# Antibody Fv replacements against a bacterial cupin

The target is a cupin domain protein from bacteria. The site is a patch of β-strands and adjoining loops that mixes charged side chains with exposed backbone and nonpolar surface.

Target sequence: MSHSGEGARRFSAKEVEGWQNLGDHGIRIGPVITKEEGGPLSAYYARFDRGEVATLPAPYEEVWVVVSGAMTLRTPDRIVTAGPGDLLHVPEHSPGELRAEEDTELACVSVPAH

Starting Fv: VH: QVQLQESGPGLVKPSETLSLTCTVSGFSISSGWLHWVRQAPGKGLEWLGVIWNKVETTYNTPFTSRLTISVDTSKNQFSLKLSSVTAADTAVYYCAREDSEGDVHWGQGTLVTVSS VL: EIVLTQSPDFQSVTPKEKVTITCRASQSIEGLLHWYQQKPDQSPKLLIKHASELVSGIPSRFSGSGSGTDFTLTINSLEAEDAATYYCQQVVNAPYTFGQGTKLEIK

All structures and effects on binding described here come from computation, with no experiment behind them. Binder residues are marked HC (heavy chain) or LC (light chain), and unmarked residues belong to the target. Numbering is sequential along each chain and follows no antibody scheme.

In the starting design, HC Trp33 lies against Arg74, Thr75, Pro76 and Glu97 and hydrogen-bonds to Glu97. HC Trp52 covers Thr55 and Pro95 through Glu97, while HC Glu98 forms a salt bridge with Arg74. In CDR-L3, LC Val92, LC Ala94 and LC Tyr96 hydrogen-bond to the target backbone from Pro76 to Ile79. Each mutant is built on the best design so far and compared with it.

## LC N93D

If LC N93D is introduced, predicted binding stays about the same. LC Asn93 only grazes Asp77 and Arg78, whereas the new aspartate forms a salt bridge with Arg78. The cost of stripping water from the charges may cancel their attraction. The starting design is retained.

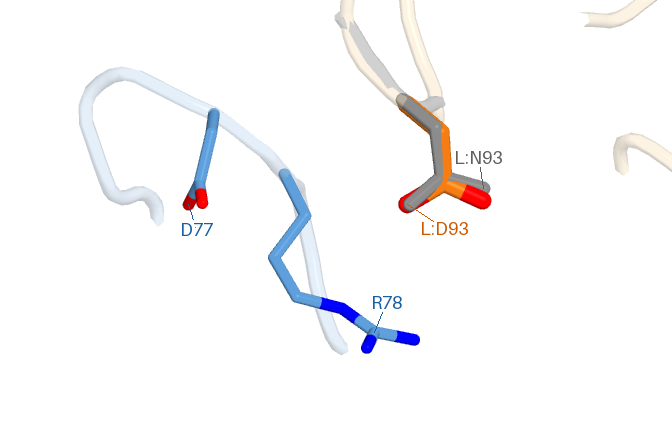
LC N93D beside Asp77 and Arg78, with the old side chain in gray, the new one in orange and target residues in blue. Each close-up shows one of several predicted models, with close polar atoms joined by dashes; the text counts only contacts that most of the models share.

## HC G102F + LC V92I

In this model, HC G102F + LC V92I appears to leave the Fv better at binding the target. HC Gly102 has no lasting contact, but the phenylalanine rests against Arg74 and Ile79, and the HC Asp99 backbone gains a hydrogen bond to Arg74. LC Ile92 keeps the backbone bond to Ile79. An aromatic ring plausibly suits both the flat end of arginine and the nonpolar isoleucine, though this mutant cannot divide the credit between the replacements. Both are carried forward.

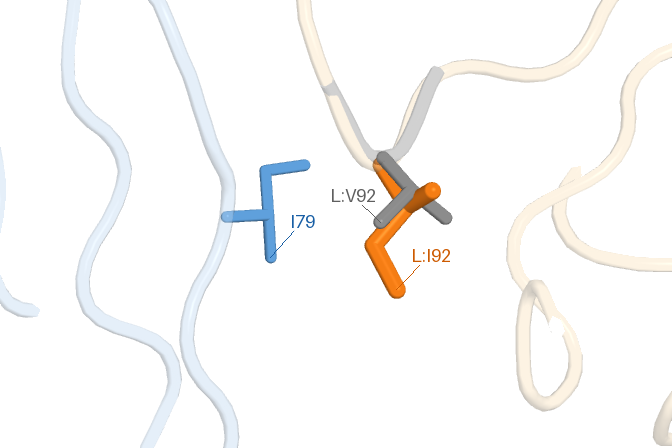
LC V92I next to Ile79.

## LC Y96L

Introducing LC Y96L leaves predicted affinity about where it was. The tyrosine hydrogen-bonds to the backbone of Pro76 and Arg78 and leans on Asp77, while leucine makes no consistent contact. HC Glu98 also loses its salt bridge, and HC Trp33 its packing against Glu97. A new bond from HC Thr58 to the Pro76 backbone may compensate in part, but the contacts do not fully explain the tolerance. The replacement is not kept.

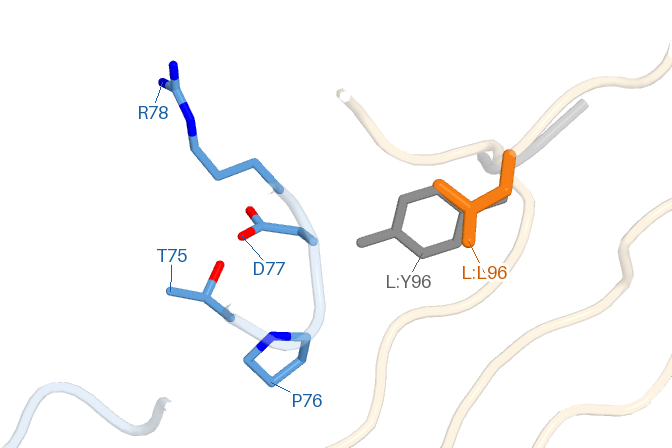
LC Y96L with Thr75, Pro76, Asp77 and Arg78.

## HC E56F + HC T58L

The binder with HC E56F + HC T58L is a far weaker predicted hit than the best design so far. Beforehand, HC Glu56 sits against Pro95, and HC Thr58 against Pro76 and Asp77. The mutant cannot be placed reliably on the target, so its contacts are unknown. Larger nonpolar side chains may crowd these target loops, but neither replacement can be singled out. Both are dropped.

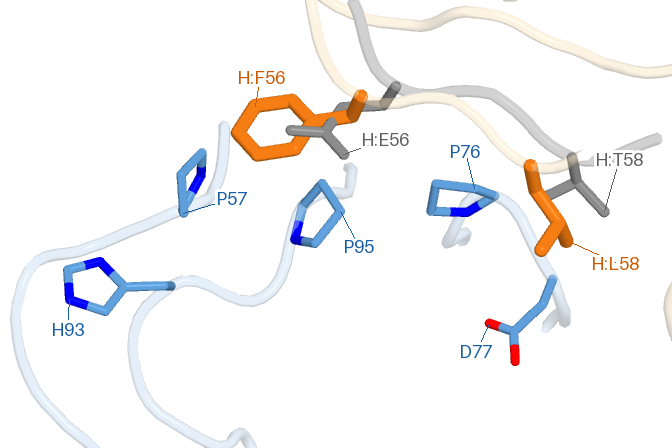
HC E56F + HC T58L with Pro57, Pro76, Asp77, His93 and Pro95.

## HC F102E + LC I92W

If HC F102E + LC I92W is introduced, binding is expected to weaken. HC Glu102 trades the ring's contacts with Arg74 and Ile79 for a salt bridge to Arg99. LC Trp92 retains the backbone bond to Ile79, LC Val91 gains contact with Ile79, and LC Tyr96 bonds to the Thr75 backbone. The lost aromatic packing may outweigh these gains, or the bulky tryptophan may carry its own cost. Neither replacement is kept.

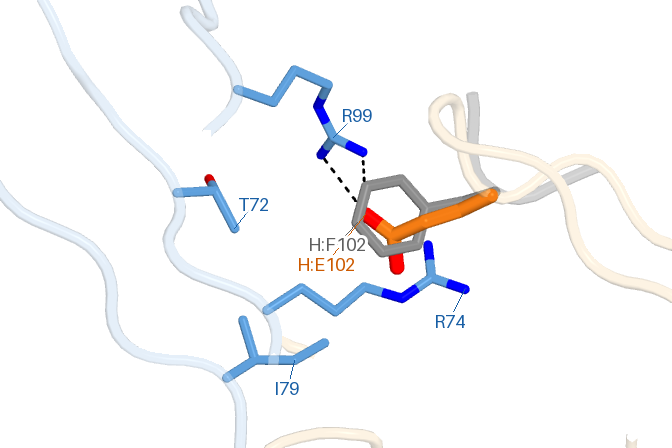
HC F102E among Thr72, Arg74, Ile79 and Arg99.

## HC E98P + HC E101R + LC N93R

In this model, HC E98P + HC E101R + LC N93R leaves the Fv far worse at binding. Before the change, HC Glu98 pairs with Arg74, HC Glu101 pairs with Arg99, and LC Asn93 brushes Asp77 and Arg78. No trustworthy complex emerges for the mutant. Removing acids and adding arginines near target arginines probably causes repulsion, and proline may also distort CDR-H3. The set is discarded.

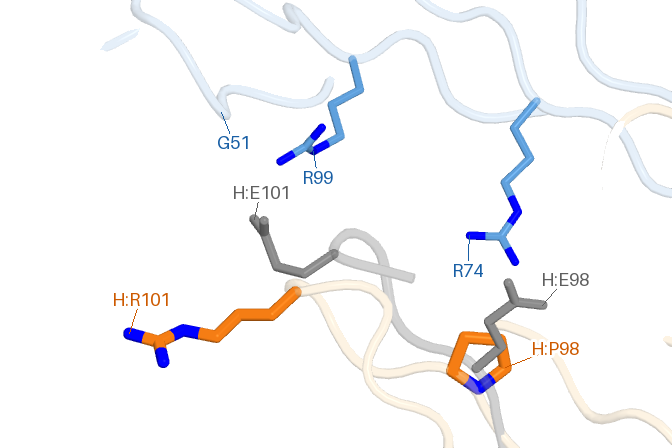
HC E98P + HC E101R, laid onto the earlier design's pose, with Gly51, Arg74 and Arg99.

## HC W52F + HC T58S + HC E101N

Introducing HC W52F + HC T58S + HC E101N raises predicted affinity. HC Phe52 keeps the tryptophan's contacts with Gly96 and Glu97 but gives up Thr55 and Pro95. HC Ser58 stays against Pro76 and hydrogen-bonds to Asp77, where threonine only packed. HC Asn101 holds Arg99 by a hydrogen bond in place of a salt bridge, and LC Tyr96 gains bonds to the backbone of Thr75 and Asp77. Smaller side chains may let the interface settle into better hydrogen-bonding geometry. All three are carried forward, with their separate shares unknown.

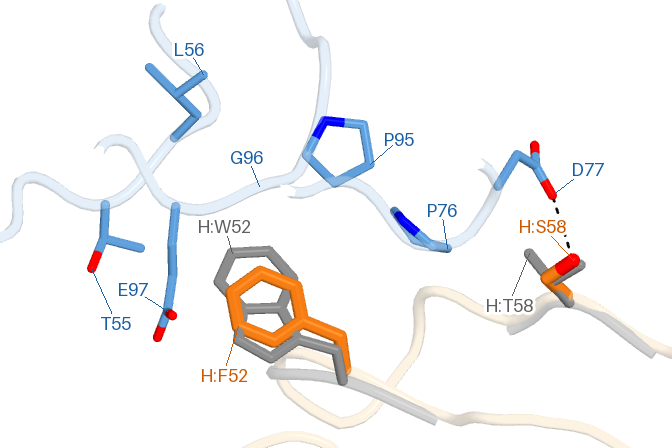
HC W52F + HC T58S with Thr55, Pro76, Asp77, Pro95, Gly96 and Glu97.

## HC F52H + HC E56G + LC G31R

The binder with HC F52H + HC E56G + LC G31R is predicted to be comparable to the best design so far. HC His52 only skims Glu97, losing the phenylalanine's packing, and HC Gly56 gives up Pro95 for a faint contact with Pro76. LC Arg31, like the glycine before it, has no stable partner. HC Val55 now lies against Pro76, Pro95 and Gly96, which may offset these losses and that of the LC Tyr96 bond to Thr75. The replacements are not adopted.

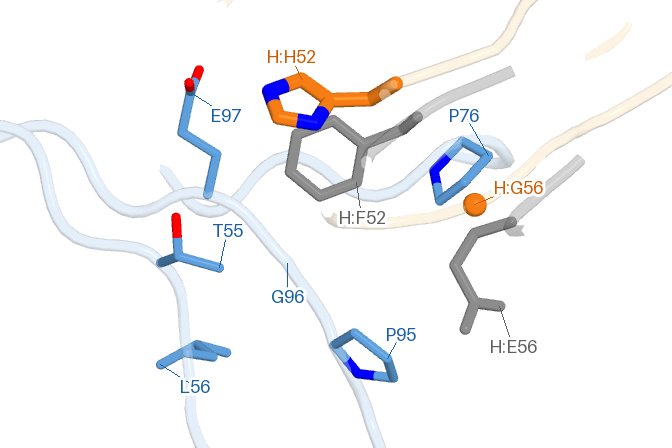
HC F52H + HC E56G with Thr55, Pro76, Pro95, Gly96 and Glu97.

## HC S100T + LC Y96L

If HC S100T + LC Y96L is introduced, computed binding is essentially unchanged. HC Thr100 loses the serine's hydrogen bond to Glu97, keeps its backbone bond to Arg99, and adds contact with Val53 and a backbone bond to Arg74. LC Leu96 gives up the tyrosine's bonds along Thr75 to Arg78. Leucine is again tolerated, suggesting that those bonds bring little net benefit. Neither replacement is kept.

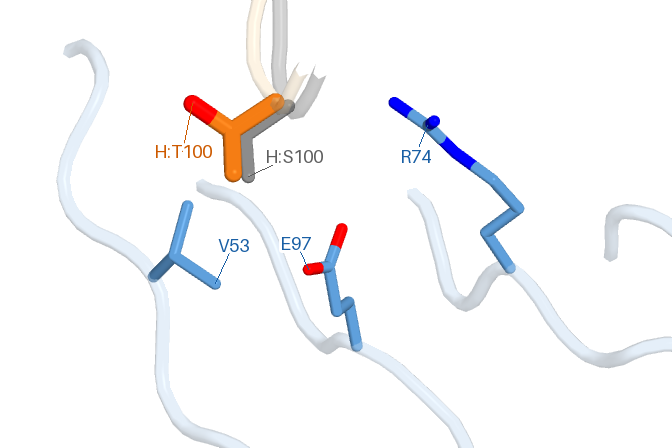
HC S100T with Val53, Arg74 and Glu97.

## HC F52W + HC T57Y + LC L32F

In this model, HC F52W + HC T57Y + LC L32F appears to make binding no better or worse. HC Trp52 regains Thr55 and Pro95, and LC Phe32 reaches Thr81 as well as Ile79. HC Tyr57 remains as marginal to Pro76 as the threonine. The bonds from HC Asp99 to Arg74 and from LC Tyr96 to Thr75 disappear, possibly cancelling the wider coverage. The best design so far stands.

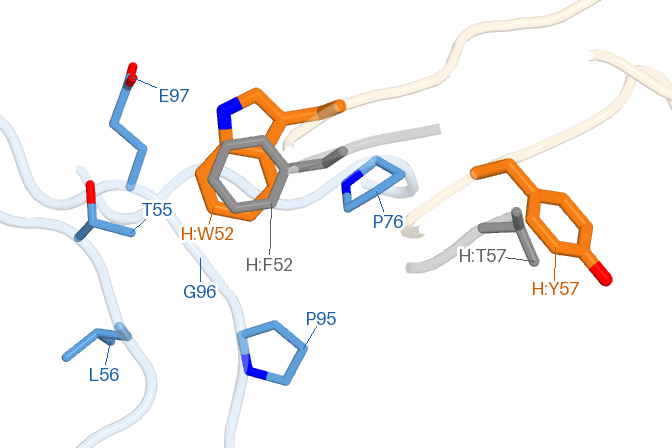
HC F52W + HC T57Y with Thr55, Pro76, Pro95, Gly96 and Glu97.

## LC G31Y

Introducing LC G31Y raises modelled affinity. The glycine has no persistent contact, whereas tyrosine lies against Thr81. HC Phe102 also extends its packing to Arg99, while LC Tyr96 loses its bond to Thr75. As the only replacement, LC G31Y accounts for the gain, probably because its ring covers strand surface that glycine cannot reach. It is carried forward.

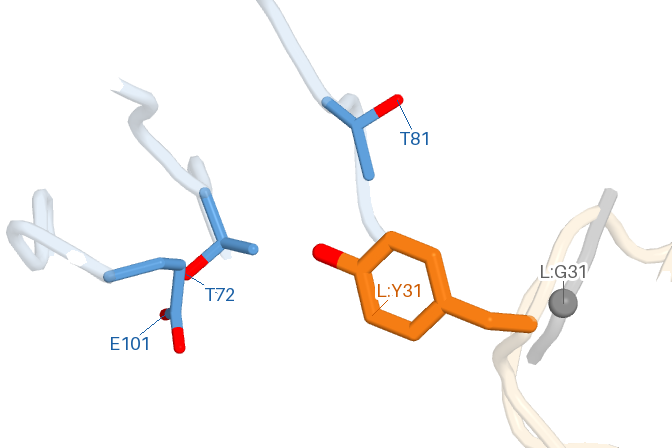
LC G31Y with Thr72, Thr81 and Glu101.

## HC N53D + HC F102L + LC Y31K

The binder with HC N53D + HC F102L + LC Y31K is a weaker predicted hit than the best design so far. HC Leu102 merely brushes Arg74, where phenylalanine spans Arg74, Ile79 and Arg99. LC Lys31 loses Thr81, and HC Asp53 loses a faint contact with Pro57. Backbone bonds from HC Asp99 and HC Ser100 to Arg74 also go, although HC Glu98 gains packing with Arg74 and LC Tyr96 with Pro76. Removal of the aromatic rings is a likely cause, and the set is dropped.

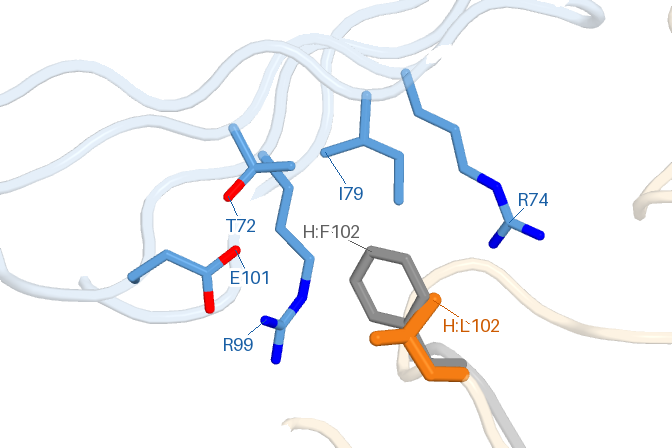
HC F102L with Thr72, Arg74, Ile79, Arg99 and Glu101.

## HC E56V + LC I92V

If HC E56V + LC I92V is introduced, predicted binding weakens. HC Val56 keeps the glutamate's contact with Pro95 and adds Pro76, while LC Val92 makes the same backbone bond to Ile79 as isoleucine. These contacts do not explain the decline, and either replacement could be responsible. HC Glu56 and LC Ile92 stay.

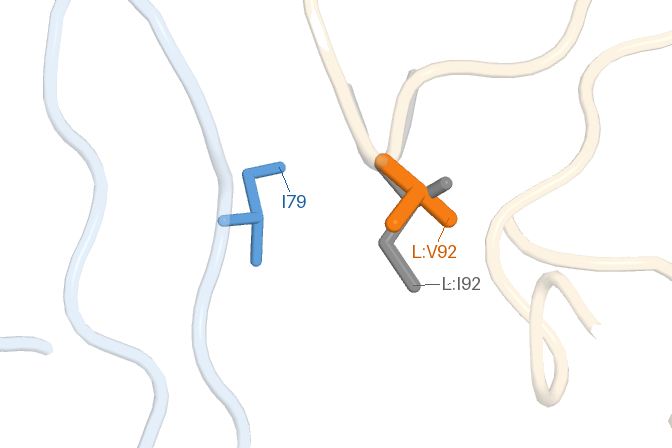
LC I92V next to Ile79.

## HC V55T + HC E98D + LC N93E

In this model, HC V55T + HC E98D + LC N93E appears to leave the Fv better at binding. HC Asp98 preserves the salt bridge to Arg74 with a shorter side chain. HC Thr55, like valine, has no regular contact, and LC Glu93, like asparagine, only grazes Asp77 and Arg78. HC Ser100 loses its backbone bond to Arg74. The contacts offer no clear reason for the gain, though extra negative charge near Arg78 might help at a distance. All three are carried forward.

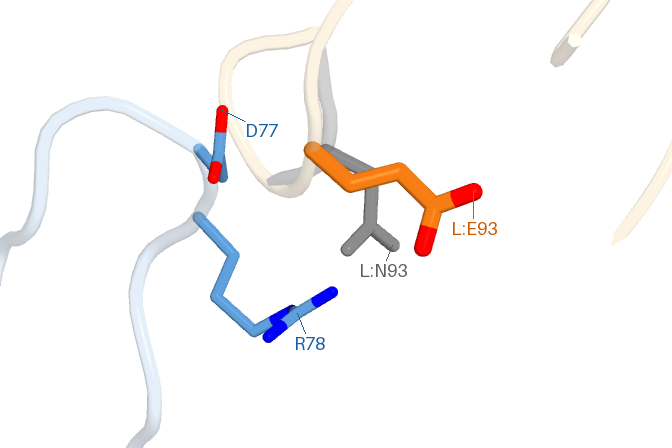
LC N93E beside Asp77 and Arg78.

## HC W33I + LC E30H + LC A94S

Introducing HC W33I + LC E30H + LC A94S sharply lowers predicted affinity. HC Trp33 spans Arg74 to Pro76, Gly96 and Glu97 and hydrogen-bonds to Glu97, but isoleucine reaches only Arg74. LC His30 loses the glutamate's hydrogen bond to Thr81, while LC Ser94 holds Asp77 as alanine does. HC Phe52 picks up Arg74 to Pro76, yet HC Ser100 loses Glu97 and LC Tyr31 loses Thr81. The missing tryptophan is plausibly the main cause, though it is not tested alone. The set is discarded.

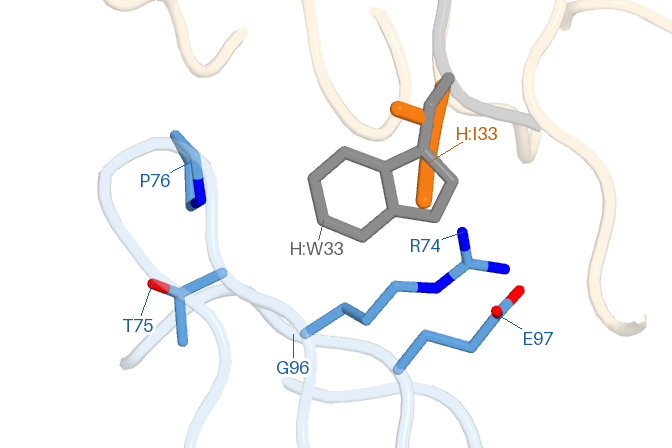
HC W33I with Arg74, Thr75, Pro76, Gly96 and Glu97.

## HC F52W + HC N53K + HC S58V

The binder with HC F52W + HC N53K + HC S58V is a comparable predicted hit to the best design so far. HC Trp52 adds Thr55 to the phenylalanine's contacts, and HC Lys53 skims Thr55 where asparagine skims Pro57. HC Val58 touches Pro76 and Asp77 but lacks the serine's hydrogen bond. LC Tyr96 likewise trades its bond to Asp77 for packing. Added surface contact may balance the lost polar bonds. None of the replacements is kept.

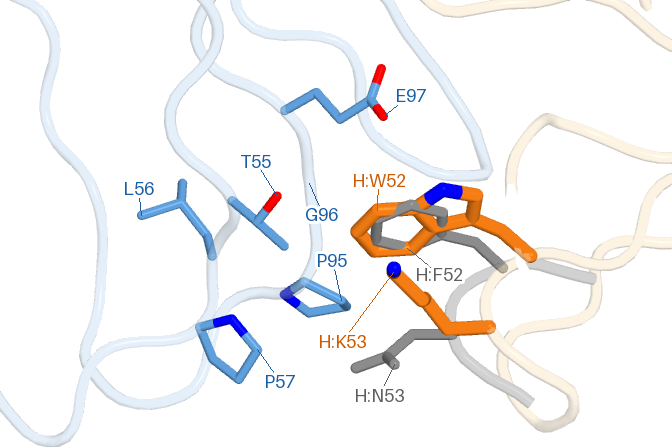
HC F52W + HC N53K with Thr55, Pro57, Pro95, Gly96 and Glu97.

## HC T57F + LC L32Y + LC Y96D

If HC T57F + LC L32Y + LC Y96D is introduced, binding is expected to weaken. HC Phe57, like threonine, hardly reaches Pro76, and LC Tyr32 adds Thr81 to the leucine's contact with Ile79. LC Asp96 loses the tyrosine's bonds to the backbone of Pro76 through Arg78. HC Ser100 also releases Glu97 and Arg99, and HC Phe102 releases Arg99. Because LC Leu96 sheds the tyrosine's bonds without a predicted penalty, a negative charge near Asp77 or the loosened CDR-H3 is a likelier cause. The set is dropped.

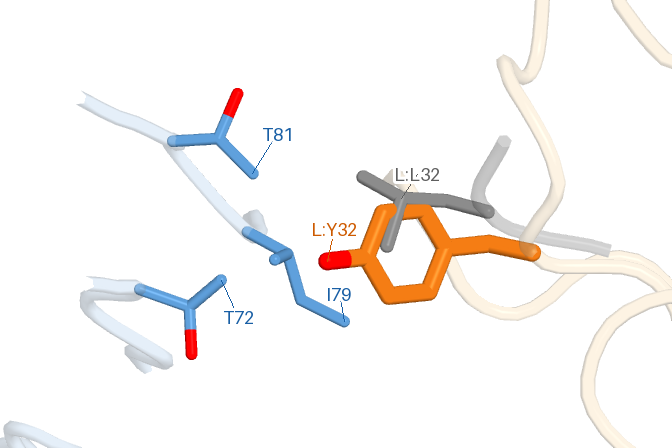
LC L32Y with Thr72, Ile79 and Thr81.

## The resulting design

The best design overall carries HC W52F + V55T + T58S + E98D + E101N + G102F and LC G31Y + V92I + N93E. It is predicted to bind far better than the starting Fv, and its interface is modelled with confidence.

Final Fv: VH: QVQLQESGPGLVKPSETLSLTCTVSGFSISSGWLHWVRQAPGKGLEWLGVIFNKTETSYNTPFTSRLTISVDTSKNQFSLKLSSVTAADTAVYYCARDDSNFDVHWGQGTLVTVSS VL: EIVLTQSPDFQSVTPKEKVTITCRASQSIEYLLHWYQQKPDQSPKLLIKHASELVSGIPSRFSGSGSGTDFTLTINSLEAEDAATYYCQQVIEAPYTFGQGTKLEIK

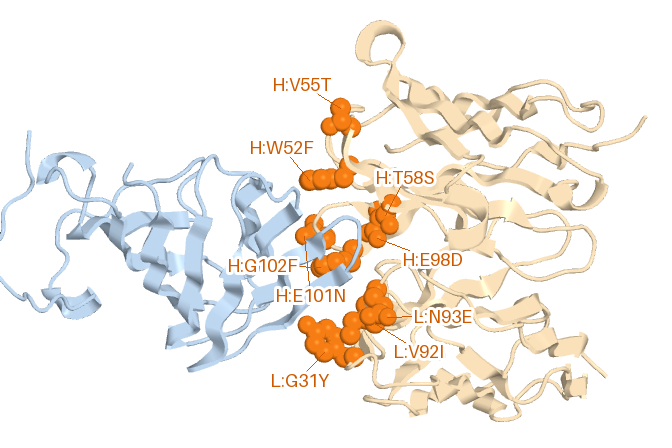
The whole final complex, with the target in pale blue, the binder in pale orange and side chains that differ from the start as orange spheres.

## What this target wants from a binder

The predictions favor aromatic side chains across the strands: HC Trp33 between Arg74 and Glu97, HC Phe102 against Arg74, Ile79 and Arg99, and LC Tyr31 on Thr81. Of these, only the tyrosine's benefit is shown in isolation. Either HC Phe52 or HC Trp52 can cover Gly96 and Glu97.

Around the rings, the favored designs have an acid at HC position 98 for Arg74, and polar partners elsewhere: HC Ser58 for Asp77, HC Asn101 for Arg99 and LC Glu30 for Thr81. They also keep the backbone pairing of LC Ile92 with Ile79 and of LC Ala94 with Asp77. An extra salt bridge or wider contact does not by itself ensure better predicted binding.

The changes to avoid all come from combined mutants, so each is provisional. The predictions disfavor removing the rings of HC Trp33 or HC Phe102, placing proline at HC position 98 along with arginines facing Arg78 and Arg99, putting bulky nonpolar residues at HC positions 56 and 58 together, and setting an acid at LC position 96 near Asp77.